# Side-chain chemistry at the interface between an antibody Fv and a phage protein

A surface that mixes exposed aromatic rings with charged side chains poses a double problem: a binder must shield the rings from water while providing partners for the polar groups around them. The target here, a phage protein, presented such a site across its helices and loops.

Target sequence: MKRHRQWHNDIKYTPRSYDNLLPYDISELLIAHRCKIKMSDDVLADKIGIYTWQLKALLERRILPNESVCKTIVNYLREVE

Starting antibody Fv: VH: QVQLQESGPGLVKPSETLSLTCTVSGFYVGDHLLHWVRQAPGKGLEWLGVIYQSGSTDYNTPFTSRLTISVDTSKNQFSLKLSSVTAADTAVYYCAREYDNVIDHWGQGTLVTVSS VL: EIVLTQSPDFQSVTPKEKVTITCRASQSVSNFLHWYQQKPDQSPKLLIKHASTLMSGIPSRFSGSGSGTDFTLTINSLEAEDAATYYCQQMKKLPLTFGQGTKLEIK

Predicted complex (target, then binder):
């Protein structure tokens, strides 16, 4: 079991608690999700519906998602959780 | 109203450093991704790089060793420095803002000529 | 690097006629393809984002379509002020790249 999976164990508000999340919270949920899956950044970005370089920047904590990107990430997380 | 304006010397000698500043109004530089793009006379558009909200950057491959993009949040400005210029660097230089996942506003552009 | 190839490079067009410009990407960019208009001595102006979404203030005679690798910009009834160079631009991956441009002139 990879070490980073333990960081995700305390997420209480999946999936019904995505409402009213701050951009920071949404970004951290996506980072946690990334640690659990095996798809490439290209495939994940396509599934979410965002740019590949935008996904990489989010995962590296170089940006926060804007309102439209927040909605797109939340829609994806709801569908896979 | 969103505006961007490039400023800097219009003439730069070969081997020297091209230095430009983008002054913005209508938005805060810290809230956006900011881009530099150039266009050689009579040619197409060439993306140079982006500066992220974190202050980190990504540069187009040919410029990785010569290009520096930086932001000054206290002045609401961001800048470009391109070292070791040659005649091939003669172009109109544009600063641009990214909003809602597209580059939506461009400065007017400034011509920089590299000549002895 | 994703290469965008526009067609045609140049077109001389009679006013009121329909104009079609194509952009082909060397690999899929999904719908992350944008269209810009650039008039002489001016900066580029965003016309269409995400392949088909017309920007506010852009005349309805402009439209875009396509997804993946093949994209089209259409001007349904050309006006004199539409004489310009048009660029497609992909934003899926770095480096960001532009098509080589399509110059439209009025006959």
């Amino acid at each position: 079991m990879k070490r980073h999976r333990q960081w995700h164990n305390d997420i209480k508000y999946t999936p019904r608690s995505y409402d009213n999340l701050l951009p920071y919270d949404i970004s951290e949920l996506l980072i946690a999700h990334r640690c659990k899956i095996k798809m490439s950044d290209d495939v994940l970005a396509d599934k979410i519906g965002i740019y590949t370089w935008q996904l990489k920047a989010l995962l590296e904590r170089r940006i926060l998602p804007n309102e439209s990107v927040c909605k797109t990430i939340v829609n994806y997380l709801r569908e896979v959780e | 109203q969103v505006q961007l304006q490039e400023s800097g010397p219009g003439l730069v000698k070969p081997s020297e450093t091209l230095s430009l500043t983008c002054t913005v109004s209508g938005f805060y530089v810290g809230d956006h991704l900011l881009h530099w793009v150039r266009q050689a006379p009579g040619k197409g558009l060439e993306w140079l790089g982006v500066i992220y909200q974190s202050g980190s950057t990504d540069y187009n491959t040919p410029f990785t060793s010569r290009l520096t993009i930086s932001v000054d949040t206290s002045k609401n400005q961001f800048s470009l420095k391109l070292s070791s210029v040659t005649a091939a660097d003669t172009a109109v230089y544009y600063c641009a803002r990214e909003y809602d996942n597209v580059i939506d506003h461009w400065g007017q552009g400034t011509l920089v000529t590299v000549s002895s | 690097e994703i290469v965008l190839t526009q067609s045609p490079d140049f077109q001389s067009v009679t006013p009121k006629e329909k104009v079609t410009i194509t952009c082909r990407a060397s690999q899929s960019v999904s719908n992350f393809l944008h269209w810009y208009q650039q008039k002489p001595d001016q900066s580029p102006k965003l016309l269409i984002k995400h392949a088909s979404t017309l920007m506010s203030g852009i005349p309805s005679r402009f439209s875009g379509s396509g997804s993946g690798t093949d994209f089209t910009l259409t001007i349904n009834s050309l006006e004199a002020e539409d004489a310009a160079t048009y660029y497609c631009q992909q934003m899926k991956k770095l480096p960001l790249t532009f098509g080589q441009g399509t110059k439209l002139e009025i006959k």

Numbering is sequential along each chain. H: and L: mark the binder's heavy and light chains, and unprefixed residues belong to the target. Every structure and every verdict on binding came from computation, and none was measured.

In the starting model, Y51 and W53 lay against loops from both chains, D42 and D46 faced the light chain, and R62 faced CDR-H2. Each step edited the running best, initially the starting design.

(1) After L:M91L, the binder was predicted to hold the target far more loosely than the running best did. The CDR-L3 methionine had rested against Y51 and W53, with a hydrogen bond from its backbone to W53. The variant could not be placed reliably, but branched leucine may have fitted the rings less well than flexible methionine. The edit was dropped.

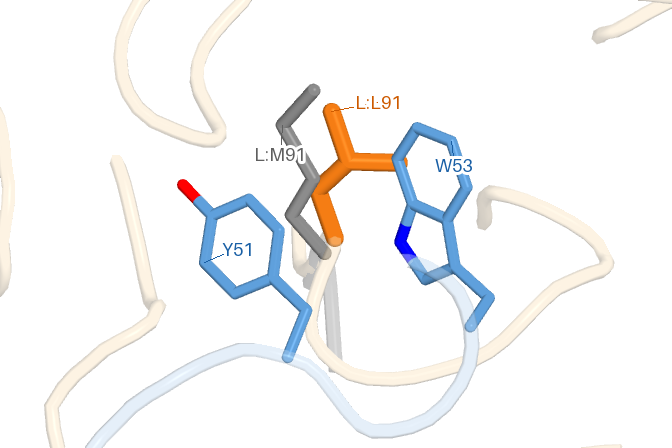
L:M91L overlaid on the earlier pose, with the old side chain gray, the new one orange, and target residues Y51 and W53 blue. The close-ups each come from a single predicted structure, whose polar contacts are dashed; the discussion ignores those that don't recur across predictions.

(2) H:L34H/H:D58E/H:E98M likely made the Fv a far tighter binder than the running best. In CDR-H3, H:M98 lay against both Y51 and W53, where glutamate had reached only W53. In CDR-H2, the longer H:E58 kept the salt bridge to R62 and added packing against it. Position H:34 in CDR-H1 made no lasting contact before or after. Elsewhere, L:K93 gained contact with T52, while hydrogen bonds from H:Q53 to the L64 backbone and between the H:S54 and R62 backbones disappeared. Replacing a charge beside the rings with a nonpolar chain plausibly helped, although no edit was isolated. All three were carried forward.

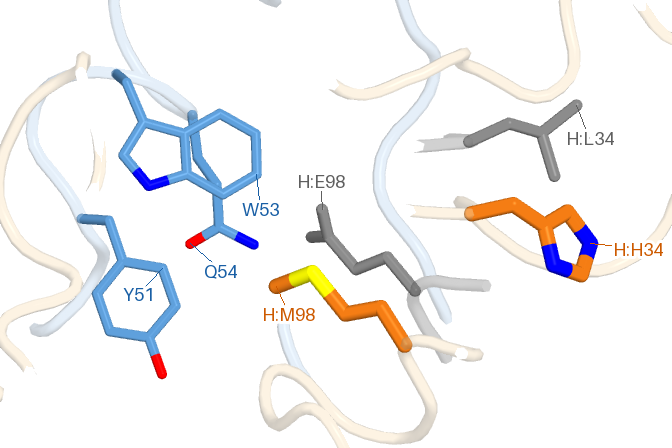
H:E98M and H:L34H, shown with Y51, W53 and Q54.

(3) H:Y52F/L:S30E/L:L94E greatly weakened the predicted interaction and was discarded. H:Y52 in CDR-H2 had touched W53, R62 and I63, L:S30 in CDR-L1 had hydrogen-bonded to D46, and L:L94 in CDR-L3 had lain against W53. No dependable structure emerged. Placing carboxylates beside an aspartate and an indole seemed unfavorable, but the lost tyrosine hydroxyl could also have mattered.

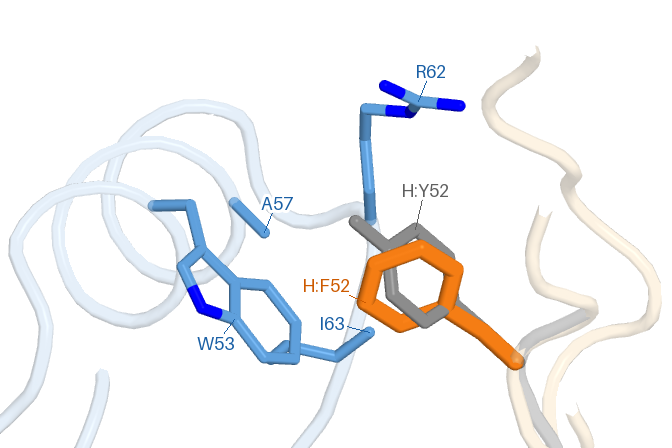
H:Y52F overlaid on the earlier pose, with W53, A57, R62 and I63.

(4) Computed binding placed L:K93D about level with the running best. This CDR-L3 charge reversal exchanged a salt bridge to D42 for one to K56 and preserved contact with T52, while neighboring L:K92 picked up D42. Nearby target charges of both signs probably allowed this compensation. Lysine was retained.

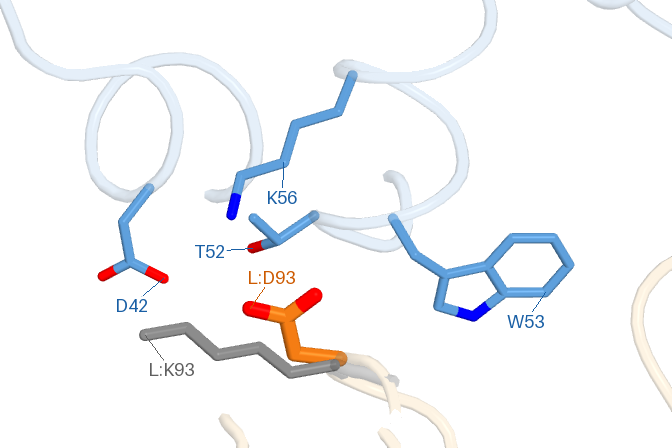
L:K93D with D42, T52, W53 and K56.

(5) With L:F32Y, the modelled hold on the target loosened. The CDR-L1 phenylalanine had covered G49, I50 and Y51. Tyrosine added a hydrogen bond to the I50 backbone but lost G49, suggesting that the bond did not repay the altered packing or the cost of desolvating a hydroxyl. Phenylalanine stayed.

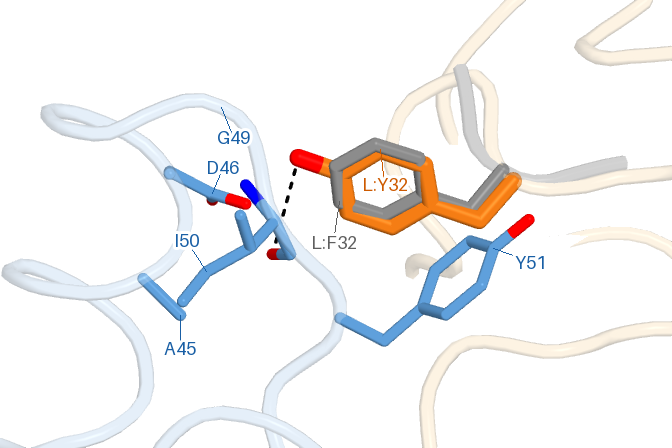
L:F32Y with A45, D46, G49, I50 and Y51.

(6) The L:L96I variant was compared with the running best, and its predicted binding was worse. The CDR-L3 leucine had only grazed W53, and isoleucine made no persistent contact. H:E58 also lost its packing against R62, and H:N101 in CDR-H3 lost hydrogen bonds to N66 and S68. Branching nearer the backbone may therefore have disturbed neighboring loops. Leucine was kept.

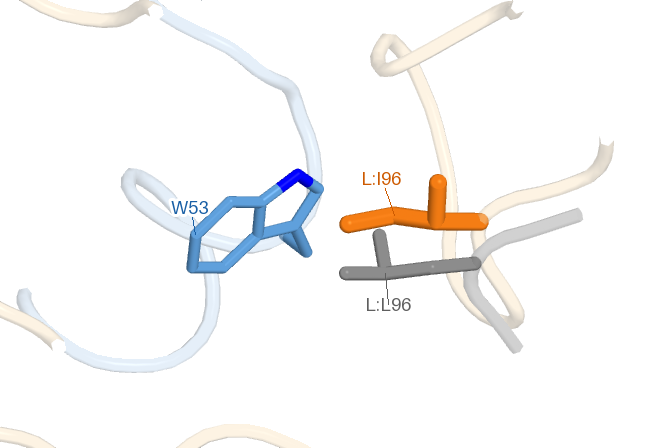
L:L96I with W53.

(7) After H:E58R/L:F32G/L:K93Y, the binder was expected to hold on far more loosely than the running best, which was retained. The original residues had supplied salt bridges to R62 and D42 and packing from G49 to T52. The variant had no trustworthy pose. Repulsion from R62, removal of the phenyl ring and loss of the lysine charge could each have contributed.

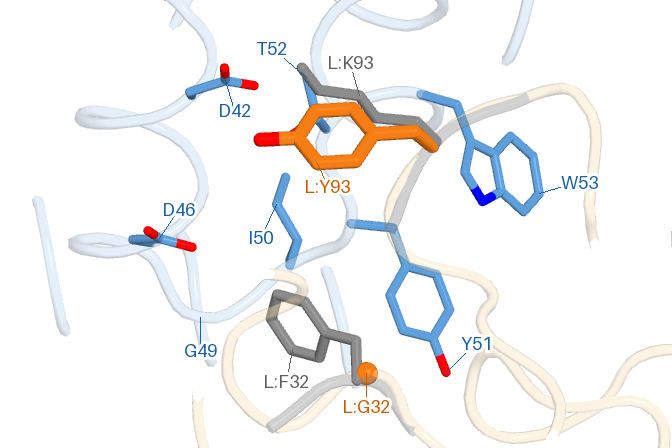
L:K93Y and L:F32G overlaid on the earlier pose, with D42, D46 and G49 through W53.

(8) H:S54N likely made the Fv a tighter binder than the running best. The CDR-H2 serine had hydrogen-bonded to the R62 backbone, whereas asparagine packed against that residue. Contact from the larger amide was apparently worth more than the hydroxyl's bond. This variant became the running best.

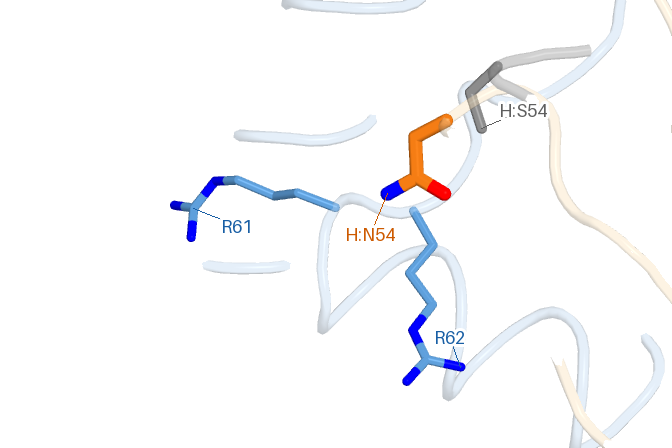
H:S54N with R61 and R62.

(9) H:N54S/H:E58D/L:K93D weakened the computed interaction and was set aside. H:S54 returned from packing against R62 to bonding with its backbone, H:D58 preserved the R62 salt bridge, and L:D93 again exchanged D42 for K56 while touching T52. L:L96 gained contact with W53, but L:K92 lost its backbone hydrogen bond to that residue. Since L:K93D had been neutral earlier, undoing step 8 was a plausible cause, with the shorter acid's share unresolved.

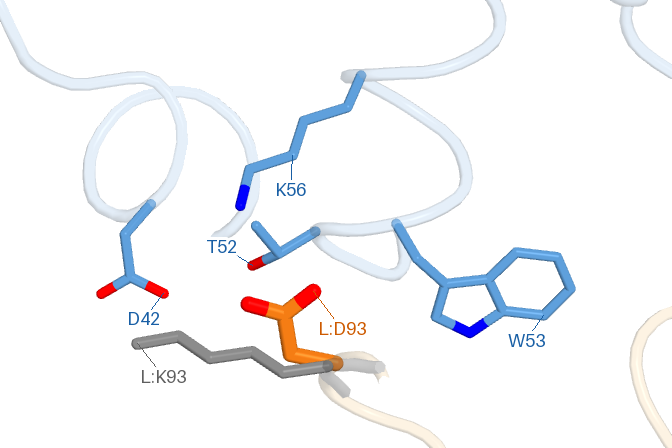
L:K93D with D42, T52, W53 and K56.

(10) The prediction put L:M91N/L:K93G/L:L94N far below the running best, and none of these edits was kept. These CDR-L3 positions had provided nonpolar contact with Y51 and W53 and a salt bridge to D42. The variant's placement was uncertain. Small amides probably covered the rings poorly, and glycine may have made the loop too flexible.

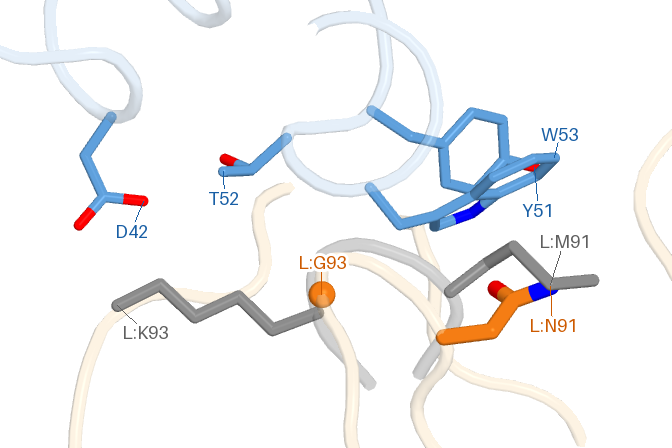
L:M91N and L:K93G with D42, Y51, T52 and W53.

(11) With L:K92Q, the binder's predicted grip loosened. Glutamine preserved this CDR-L3 position's backbone hydrogen bonds to T52 and W53 and added a side-chain bond to the T52 backbone, but it lost the salt bridge to D46. A neutral hydrogen bond seemed an inadequate replacement for the charge pair, and lysine remained.

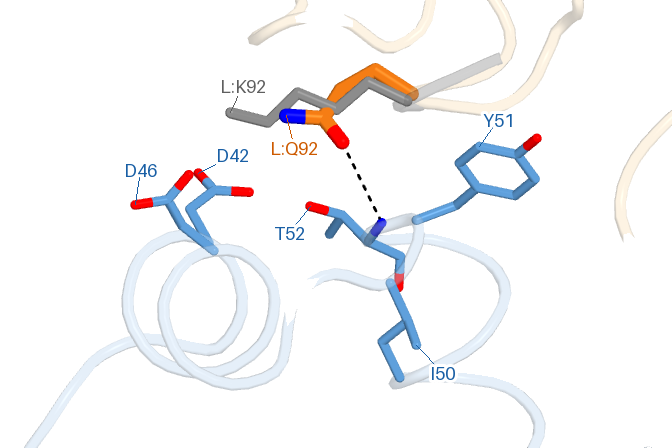
L:K92Q with D42, D46, I50, Y51 and T52.

(12) Against the running best, H:Y52R/L:H50Q/L:L94E was judged far worse in computed binding and was dropped. H:Y52 had spanned W53, A57, R62 and I63, L:H50 in CDR-L2 had hydrogen-bonded to Y51, and L:L94 had touched W53. Without a reliable model, the causes remained conjectural: arginine brought like charge toward R62, glutamine may have missed Y51, and glutamate replaced a nonpolar contact.

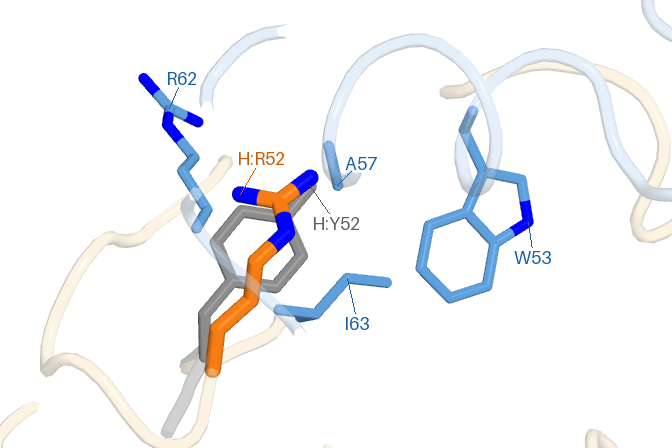
H:Y52R overlaid on the earlier pose, with W53, A57, R62 and I63.

(13) After H:Q53V/H:E58Q/L:L94W, the predicted hold was far looser than that of the running best, which stayed in place. H:Q53 in CDR-H2 had merely brushed R62 and I63, whereas H:E58 had paired with R62 and L:L94 had met W53. The new contacts could not be established. Loss of the charge or crowding by tryptophan offered possible explanations, though an effect of valine was not excluded.

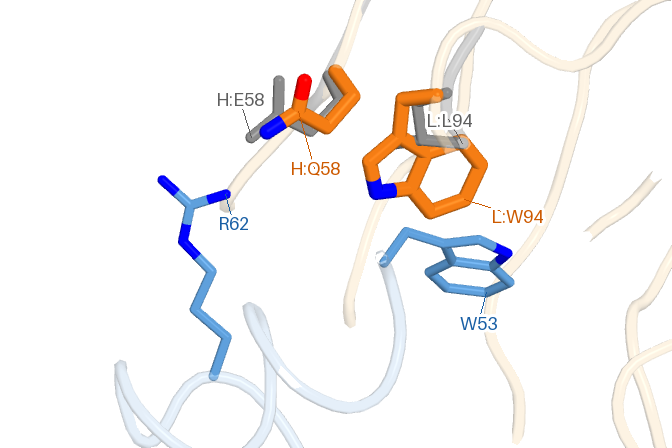
L:L94W and H:E58Q overlaid on the earlier pose, with W53 and R62.

(14) H:E58V likely made the Fv a far looser binder and was rejected. Valine made only glancing contact with R62, where glutamate had formed a salt bridge. As a single edit, it suggested that this charge pair was a major support of the interface.

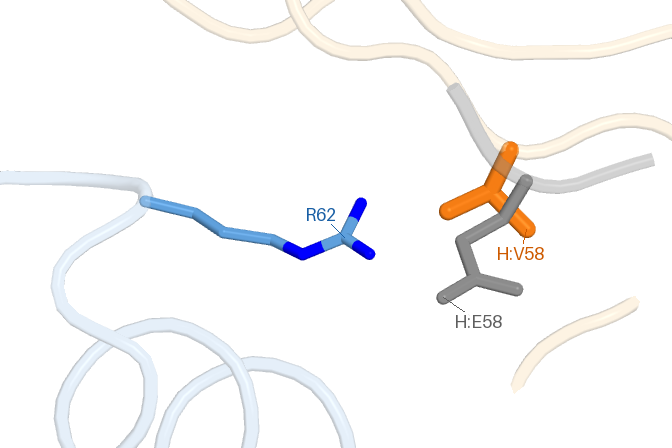
H:E58V with R62.

(15) H:Y52F/L:F32L/L:L94P greatly weakened the modelled interaction and was not adopted. H:Y52 and L:L94 had both contacted W53, and L:F32 had lain along G49 to Y51. No convincing pose was found. All three replacements were nonpolar, so hydrophobicity alone appeared insufficient; the hydroxyl, the flat ring or the CDR-L3 backbone shape may have mattered.

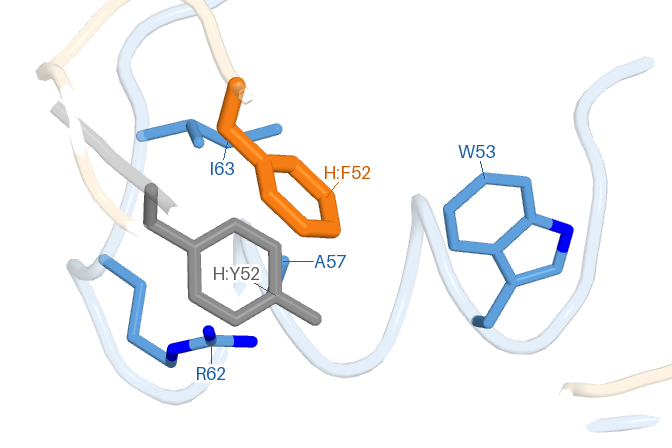
H:Y52F with W53, A57, R62 and I63.

(16) Predicted binding placed H:E58R far below the running best, and glutamate was retained. The edit replaced the salt-bridge partner of R62 with another positive charge. Although the variant's geometry was unresolved, a need for negative charge here would fit the tolerance of aspartate and glutamate and the poor results with valine, arginine and, among other edits, glutamine.

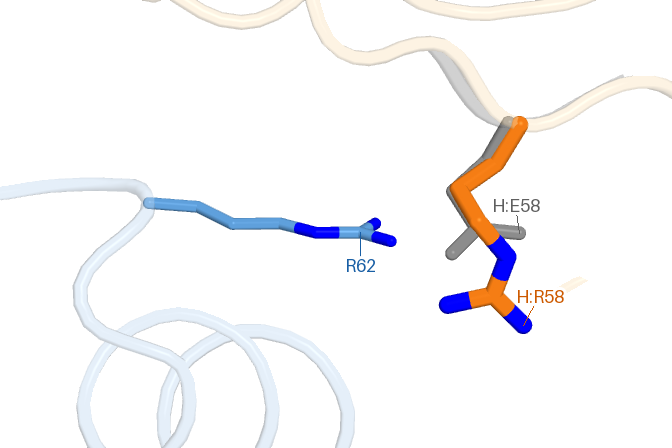
H:E58R overlaid on the earlier pose, with R62.

The best design overall came from step 8 and carried H:L34H/H:S54N/H:D58E/H:E98M. It was predicted to bind far better than the start, with a confidently modelled interface.

Final sequence: VH: QVQLQESGPGLVKPSETLSLTCTVSGFYVGDHLHHWVRQAPGKGLEWLGVIYQNGSTEYNTPFTSRLTISVDTSKNQFSLKLSSVTAADTAVYYCARMYDNVIDHWGQGTLVTVSS VL: EIVLTQSPDFQSVTPKEKVTITCRASQSVSNFLHWYQQKPDQSPKLLIKHASTLMSGIPSRFSGSGSGTDFTLTINSLEAEDAATYYCQQMKKLPLTFGQGTKLEIK

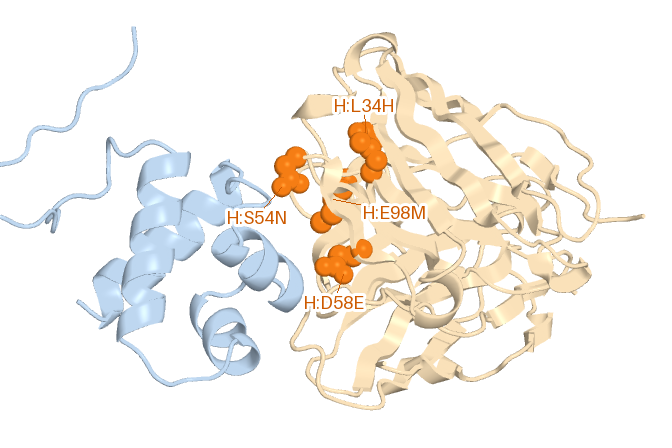
The final complex, with the target pale blue, the binder pale orange, and side chains that differ from the start as orange spheres.

Taken together, the predictions favored closely fitted nonpolar side chains around Y51 and W53: methionine at L:91 and phenylalanine at L:32, with methionine at H:98, tyrosine at H:52 and leucine at L:94 supported only by combined edits. At R62 they favored an acid at H:58 and asparagine at H:54, and at D46 a lysine at L:92, while L:93 accepted either lysine or aspartate. Hydrogen bonds from H:D100, H:N101, L:S30, L:H34 and L:H50 completed the modelled interface but were not tested individually. The predictions argued against removing or reversing the charge at H:58, neutralizing L:92 and, less certainly, putting polar residues at L:94. They also disfavored seemingly conservative replacements near the rings, namely leucine at L:91, tyrosine at L:32 and isoleucine at L:96.